Substitutions in a minibinder against PncC

The target is the bacterial nicotinamide-nucleotide amidohydrolase PncC.

Target sequence: MNENSTQIIARLAALACEKQLKICTAESCTGGLIAKSFTELAGSSDWFECGFVTYSNQSKTEMIGVPESVIAEYGAVSEAVVNAMASGALRNSAADVAIAVTGVAGPAGGSDEKPVGTVWIGVASSHQQKASKYHFDGNREAIREAAMRRAIEDALVIIET

Starting binder sequence: HNNHTPAQRAEIARLRRQIKFVQDYIGKLQRQIKDYRDKKRKGKLDKAHEKELYEQYEQDKRDVPEFKKILARLQARLRRVLAL

Predicted starting complex, target first:
């Protein structure tokens, strides 16, 4: 994990601790990278609750209750699915804030409508929920890393307000 | 009165861990800032990574005040729990 990623995670950790919040993740295209990166920080059990790695569509339904019909209608890489992932992770854990990520990390799996690098990031709490669509350049590793950093930034914004 | 319940003692321990974490991280950032300034003044910055080093230095300067605000709030909370 590079210094820039460590520093933004440290900022999230400090803020979550100060506000007495527990964070969970629901990761698809990032494959558990966010949870791994959180747990690399000493004392992460004070603010990190759990991570769901819902890599397959069926696991999104079975683990965190994303409706099969929503996945069928909008696809896994969509506003509807990332919102359902975030709210589902929140309902299925003791966390106060959920960070959800679903997208096309490549090198294959892109389309004209959802090219490689398309990522939806959702953040949910009991008070608010926001989903945003991003496009990240680079190879699979670069896309996954950029998605993680942006997801942490989006979480910081929601927690700060 | 200094007799704390088990729940209060757990919270005190947690706050002390969190305060130490934030204090240590502020120290890390301050050392990085000082190291950058010392090397720049002495003309010893790695020219191959000069832009990356500058960007990290600028980020460290922005982040120190934010961590200090969080530290102050954690310390205030610890003081309140200790006084119960």
């Amino acid at each position: 994990m590079n210094e820039n990623s460590t520093q933004i995670i440290a900022r999230l950790a400090a803020l979550a601790c100060e506000k007495q919040l527990k964070i969970c993740t629901a990761e698809s295209c990032t494959g558990g990278l966010i949870a791994k990166s959180f747990t690399e920080l000493a004392g992460s059990s004070d603010w990190f609750e759990c991570g769901f790695v819902t890599y397959s569509n069926q696991s999104k339904t079975e683990m965190i209750g994303v409706p099969e019909s929503v996945i069928a209608e909008y696809g896994a890489v969509s506003e509807a699915v990332v919102n359902a992932m975030a709210s589902g992770a929140l309902r299925n854990s003791a966390a106060d804030v959920a960070i959800a990520v679903t997208g096309v990390a490549g090198p294959a799996g892109g389309s004209d409508e959802k090219p490689v690098g398309t990522v939806w990031i959702g953040v949910a709490s009991s008070h608010q929920q926001k989903a945003s669509k991003y496009h990240f350049d680079g190879n699979r590793e670069a896309i996954r890393e950029a998605a993680m950093r942006r997801a942490i930034e989006d979480a910081l914004v929601i927690i700060e307000t | 009165h200094n007799n704390h319940t088990p729940a209060q003692r757990a919270e005190i321990a947690r706050l002390r861990r969190q305060i130490k974490f934030v204090q240590d991280y502020i120290g890390k950032l301050q050392r990085q800032i000082k190291d950058y300034r010392d090397k720049k003044r002495k003309g010893k910055l790695d020219k191959a990574h000069e832009k990356e080093l500058y960007e990290q230095y600028e980020q460290d300067k922005r982040d120190v005040p934010e961590f200090k605000k969080i530290l102050a709030r954690l310390q205030a909370r610890l003081r309140r729990v200790l006084a119960l």

All structures and binding effects described here are predicted rather than measured.

Should the binder carry Phe67Tyr and Leu74Ile, its predicted affinity falls far below that of the starting design, which remains the incumbent (the best design so far). On the binder's second helix, Phe67 rests against target Ala10, Arg11 and Ala14, and Leu74 against target Glu18. The mutant cannot be placed reliably on the target. A hydroxyl may suit the alanine patch poorly, but neither substitution is tested alone.

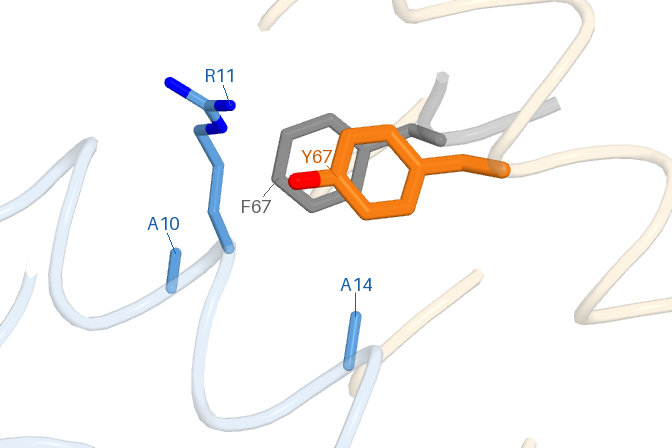
Phe67Tyr, with the old side chain in gray, the new one in orange, and target Ala10, Arg11 and Ala14 in blue. Throughout, dashed lines are the polar contacts of just the one model drawn; the discussion ignores those that don't recur across predictions.

For the binder carrying Lys28Arg and Arg77Lys, modelled association is strongly disfavored relative to the incumbent. Lys28, on the binder's first helix, forms a salt bridge with target Glu3, while Arg77, on the second, hydrogen-bonds to target Gln20. Both substitutions preserve charge, yet no dependable complex emerges, leaving the cause unclear.

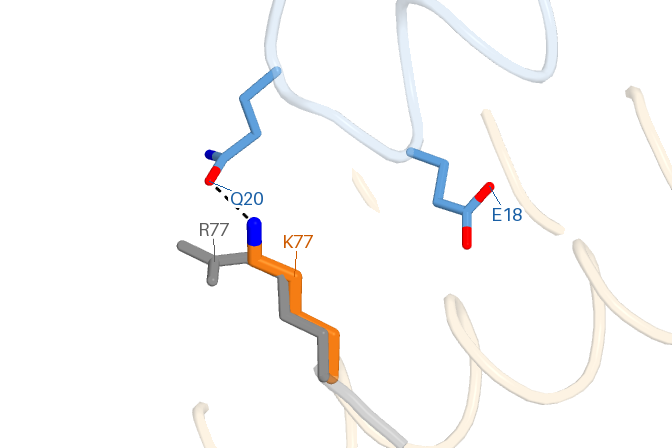
Arg77Lys beside target Glu18 and Gln20.

Versus the incumbent, Gln18Asn is predicted to bind far better. This first-helix residue keeps its packing against target Cys17 and gains a hydrogen bond to target Asp46. Shortening the side chain by one methylene probably positions the amide better for that carboxylate. Asn18 is carried forward.

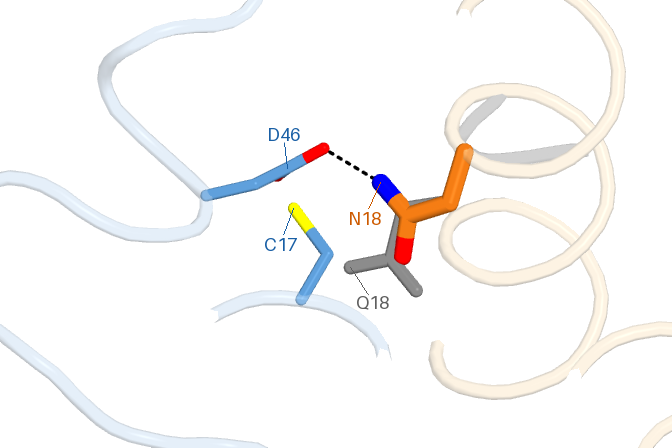
Gln18Asn with target Cys17 and Asp46.

Should the binder carry Phe21Ser and Gln59Ile, its expected affinity drops sharply. First-helix Phe21 covers target Ala10, Ala13, Ala14 and Leu41, whereas second-helix Gln59 only grazes target Gln7 and Arg11. The mutant has no convincing bound arrangement. Serine is plausibly too small and polar to cover the nonpolar patch, though its effect is not isolated.

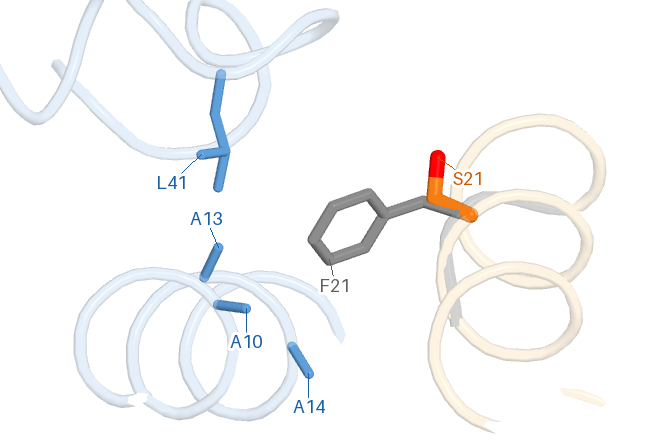
Phe21Ser laid onto the earlier design's pose, with target Ala10, Ala13, Ala14 and Leu41.

For the binder carrying Phe21Tyr and Tyr25Leu, both on the first helix, predicted association is much less favorable than for the incumbent. Tyr21 keeps target Ala10 and Leu41 but loses Ala13 and Ala14, and Leu25 keeps target Ala10 but loses Gln7. Binder Asn18 also loses its bond to target Asp46, although binder Arg73 gains a salt bridge with target Glu18. Together, these changes suggest a less well seated first helix.

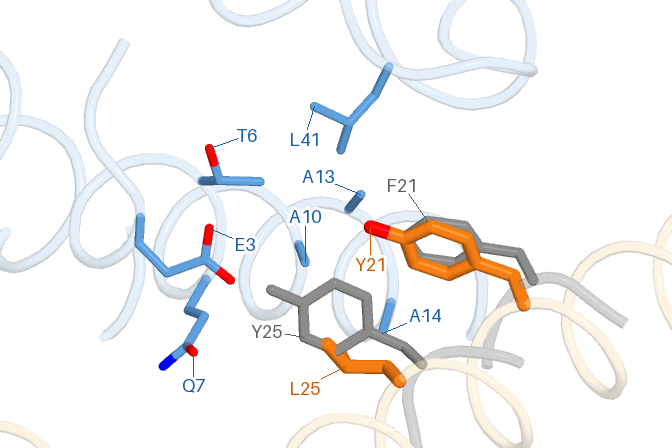
Phe21Tyr and Tyr25Leu with target residues including Gln7, Ala10, Ala13, Ala14 and Leu41.

Versus the incumbent, the mutant with Leu29Ser and Leu74Arg is computed to bind far worse. Binder Leu29, on the first helix, only brushes target Gln7, and binder Leu74 lies against target Glu18. With both leucines replaced by polar residues, the binder's placement is too uncertain to read new contacts.

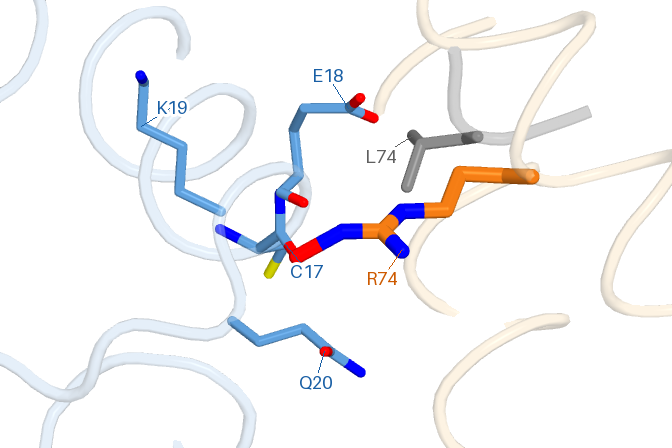
Leu74Arg near target Cys17, Glu18, Lys19 and Gln20.

Should the binder carry Phe67Glu, its predicted affinity falls steeply. The ring that lay over target Ala10, Arg11 and Ala14 is gone, and no reliable complex is found. Glutamate could in principle pair with that arginine, but the site appears to need nonpolar cover, and burying a charge against alanines is costly.

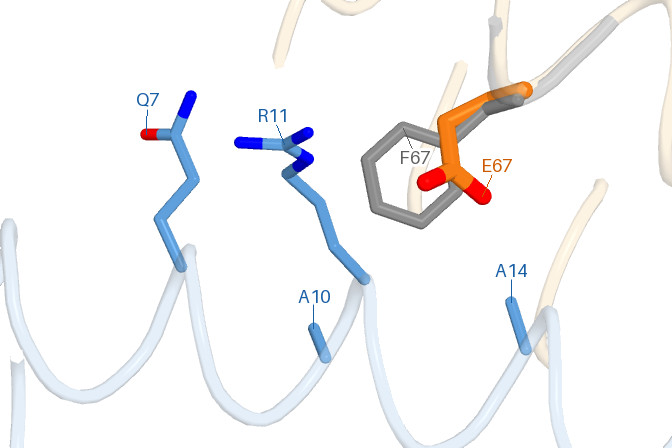
Phe67Glu laid onto the earlier design's pose, with target Gln7, Ala10, Arg11 and Ala14.

For the binder carrying Asn18His and Tyr25Met, computed association is disfavored relative to the incumbent. His18 retains both the packing with target Cys17 and the bond to Asp46, while Met25 keeps target Ala10 but loses Gln7. Binder Arg14 gains a hydrogen bond to the backbone of target Cys17, and binder Arg73 a salt bridge with target Glu18. However, binder Glu66 now sits near target Glu160, and their repulsion may contribute to the decline.

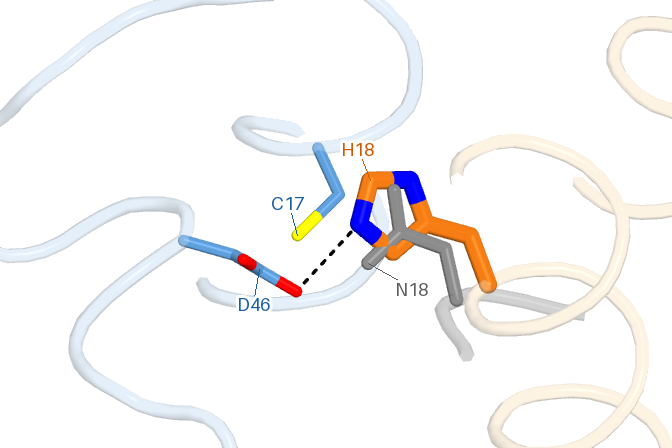
Asn18His with target Cys17 and Asp46.

Versus the incumbent, Leu74Arg alone is predicted to bind far worse. Leucine's contact with target Glu18 gives way to an uncertain binding mode, so this substitution is damaging even without Leu29Ser. A nearby glutamate does not guarantee a useful salt bridge, and compact nonpolar packing may matter more here.

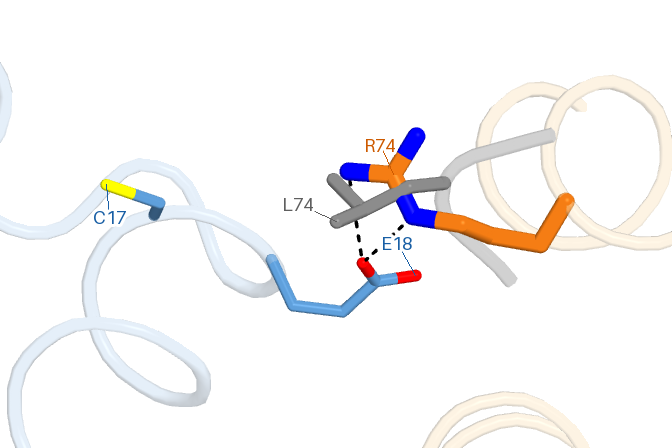
Leu74Arg beside target Cys17 and Glu18.

Should the binder carry Glu66Trp and Arg77Gln, its modelled affinity rises. On the second helix, Glu66 has no steady partner, whereas Trp66 lies against target Arg11 and Leu15 and hydrogen-bonds to Glu160. An indole suits such a site, offering both a broad face and an NH donor. Binder Gln77 bonds to the side chain and backbone of target Glu18, replacing arginine's bond to target Gln20. Elsewhere, binder Gln32 gains a bond to target Glu3, and binder Ile70 loses target Leu15. The credit cannot be divided, and both substitutions join the incumbent.

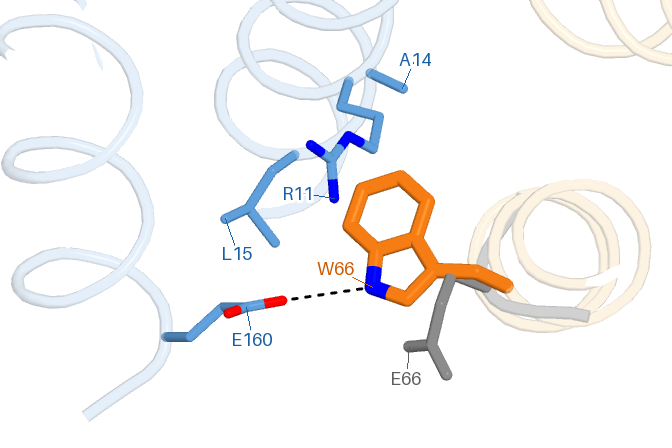
Glu66Trp with target Arg11, Ala14, Leu15 and Glu160.

For the binder carrying Arg37Glu, predicted association is about on par with the incumbent. Neither side chain at this first-helix position makes lasting contact with the target, which likely explains why reversing the charge matters little. Arg37 stays.

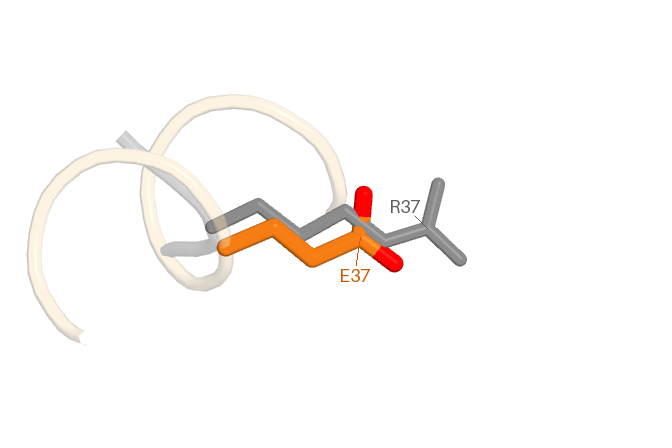
Arg37Glu, with no target residue close enough to be drawn.

Versus the incumbent, the mutant with Leu29Ser and Asp63Tyr is expected to bind far worse. Second-helix Asp63 hydrogen-bonds to target Gln7 and forms a salt bridge with target Arg11. Tyrosine touches both and hydrogen-bonds to the arginine, but cannot pair charges with it. Binder Ser29 loses the light contact with Gln7. Bonds from binder Arg14, Asn18 and Gln32 to target Gln20, Asp46 and Glu3, respectively, also vanish, suggesting a disturbance along the first helix.

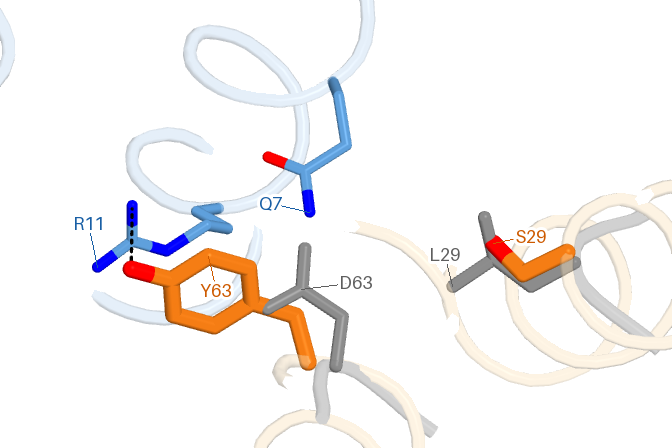
Asp63Tyr and Leu29Ser with target Gln7 and Arg11.

Should the binder carry Leu29Pro and Asp63Thr, its computed affinity falls greatly. Both new residues merely skim target Gln7, and the aspartate's hydrogen bond and salt bridge disappear. Binder Arg14 and Asn18 again lose their bonds, and binder Tyr25 leaves Gln7. New contacts from binder Trp66 and Arg73 to target Leu156 and Glu18 do not compensate. Losing the aspartate is a plausible cause, and proline may also distort the first helix.

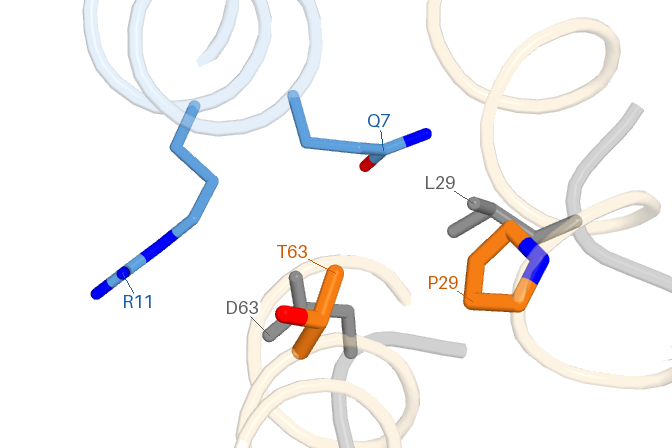
Asp63Thr and Leu29Pro with target Gln7 and Arg11.

For the binder carrying Tyr25Val and Gln59Arg, modelled association is favored over the incumbent. Val25 keeps target Ala10 and gives up Gln7, against which binder Leu29 now packs. Where Gln59 only grazed the target, the longer Arg59 reaches target Asn4, packing against it and forming a hydrogen bond. These gains seem to outweigh the lost bond from binder Gln32 to target Glu3 and the approach of binder Arg62 to the like-charged target Arg11. Neither substitution is isolated, and both are carried forward.

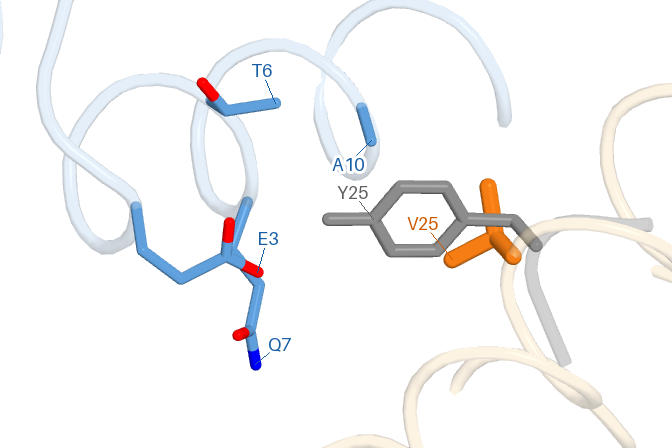
Tyr25Val with target Glu3, Thr6, Gln7 and Ala10.

Versus the incumbent, the mutant with Val22Phe and Ile70Pro is predicted to bind far worse. First-helix Val22 and second-helix Ile70 both meet target Ala14, and Ile70 also touches target Glu18. The mutant yields no trustworthy complex. Phenylalanine could crowd this spot, and proline could disrupt the second helix.

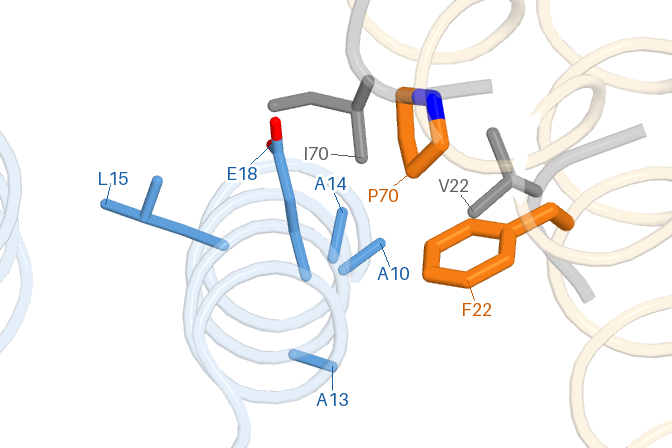
Val22Phe and Ile70Pro with target Ala10, Ala13, Ala14, Leu15 and Glu18.

Should the binder carry Leu29Tyr, its predicted affinity holds roughly steady. Tyrosine keeps the packing against target Gln7 and adds a hydrogen bond to target Glu3, but binder Arg59 loses its bond to target Asn4. The changes may cancel, and Leu29 stays.

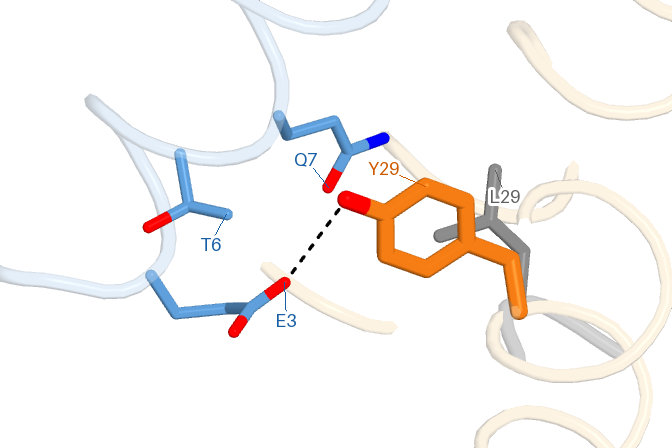
Leu29Tyr with target Glu3, Thr6 and Gln7.

The best design overall carries Gln18Asn, Tyr25Val, Gln59Arg, Glu66Trp and Arg77Gln. It has a confidently modelled interface and is predicted to bind far better than the starting design.

Final binder sequence: HNNHTPAQRAEIARLRRNIKFVQDVIGKLQRQIKDYRDKKRKGKLDKAHEKELYEQYERDKRDVPWFKKILARLQAQLRRVLAL

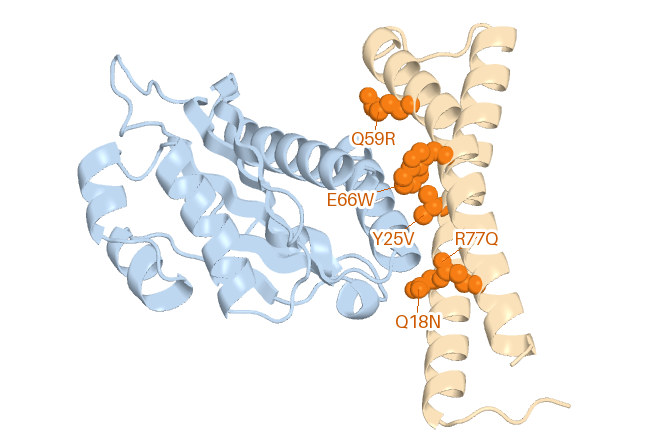
The whole final complex, with the target in pale blue, the binder in pale orange and the side chains that differ from the start as orange spheres.

The predictions favor a nonpolar center over target Ala10, Ala13, Ala14 and Leu41, supplied by binder Phe21 and Phe67 with Val22, Val25 and Ile70. Around it, they favor polar side chains of suitable reach: binder Asn18 at target Asp46, the clearest single gain, along with binder Asp63 at target Gln7 and binder Lys28 at target Glu3. Binder Trp66 at target Arg11, Leu15 and Glu160, binder Gln77 at target Glu18, and binder Arg59 at target Asn4 are favored as parts of paired substitutions.

The predictions argue against glutamate at binder position 67 and arginine at 74, despite the opposite charges nearby. On evidence from double mutants only, they also disfavor hydroxyl-bearing replacements for the central phenylalanines, the loss of Asp63, and proline within either contacting helix.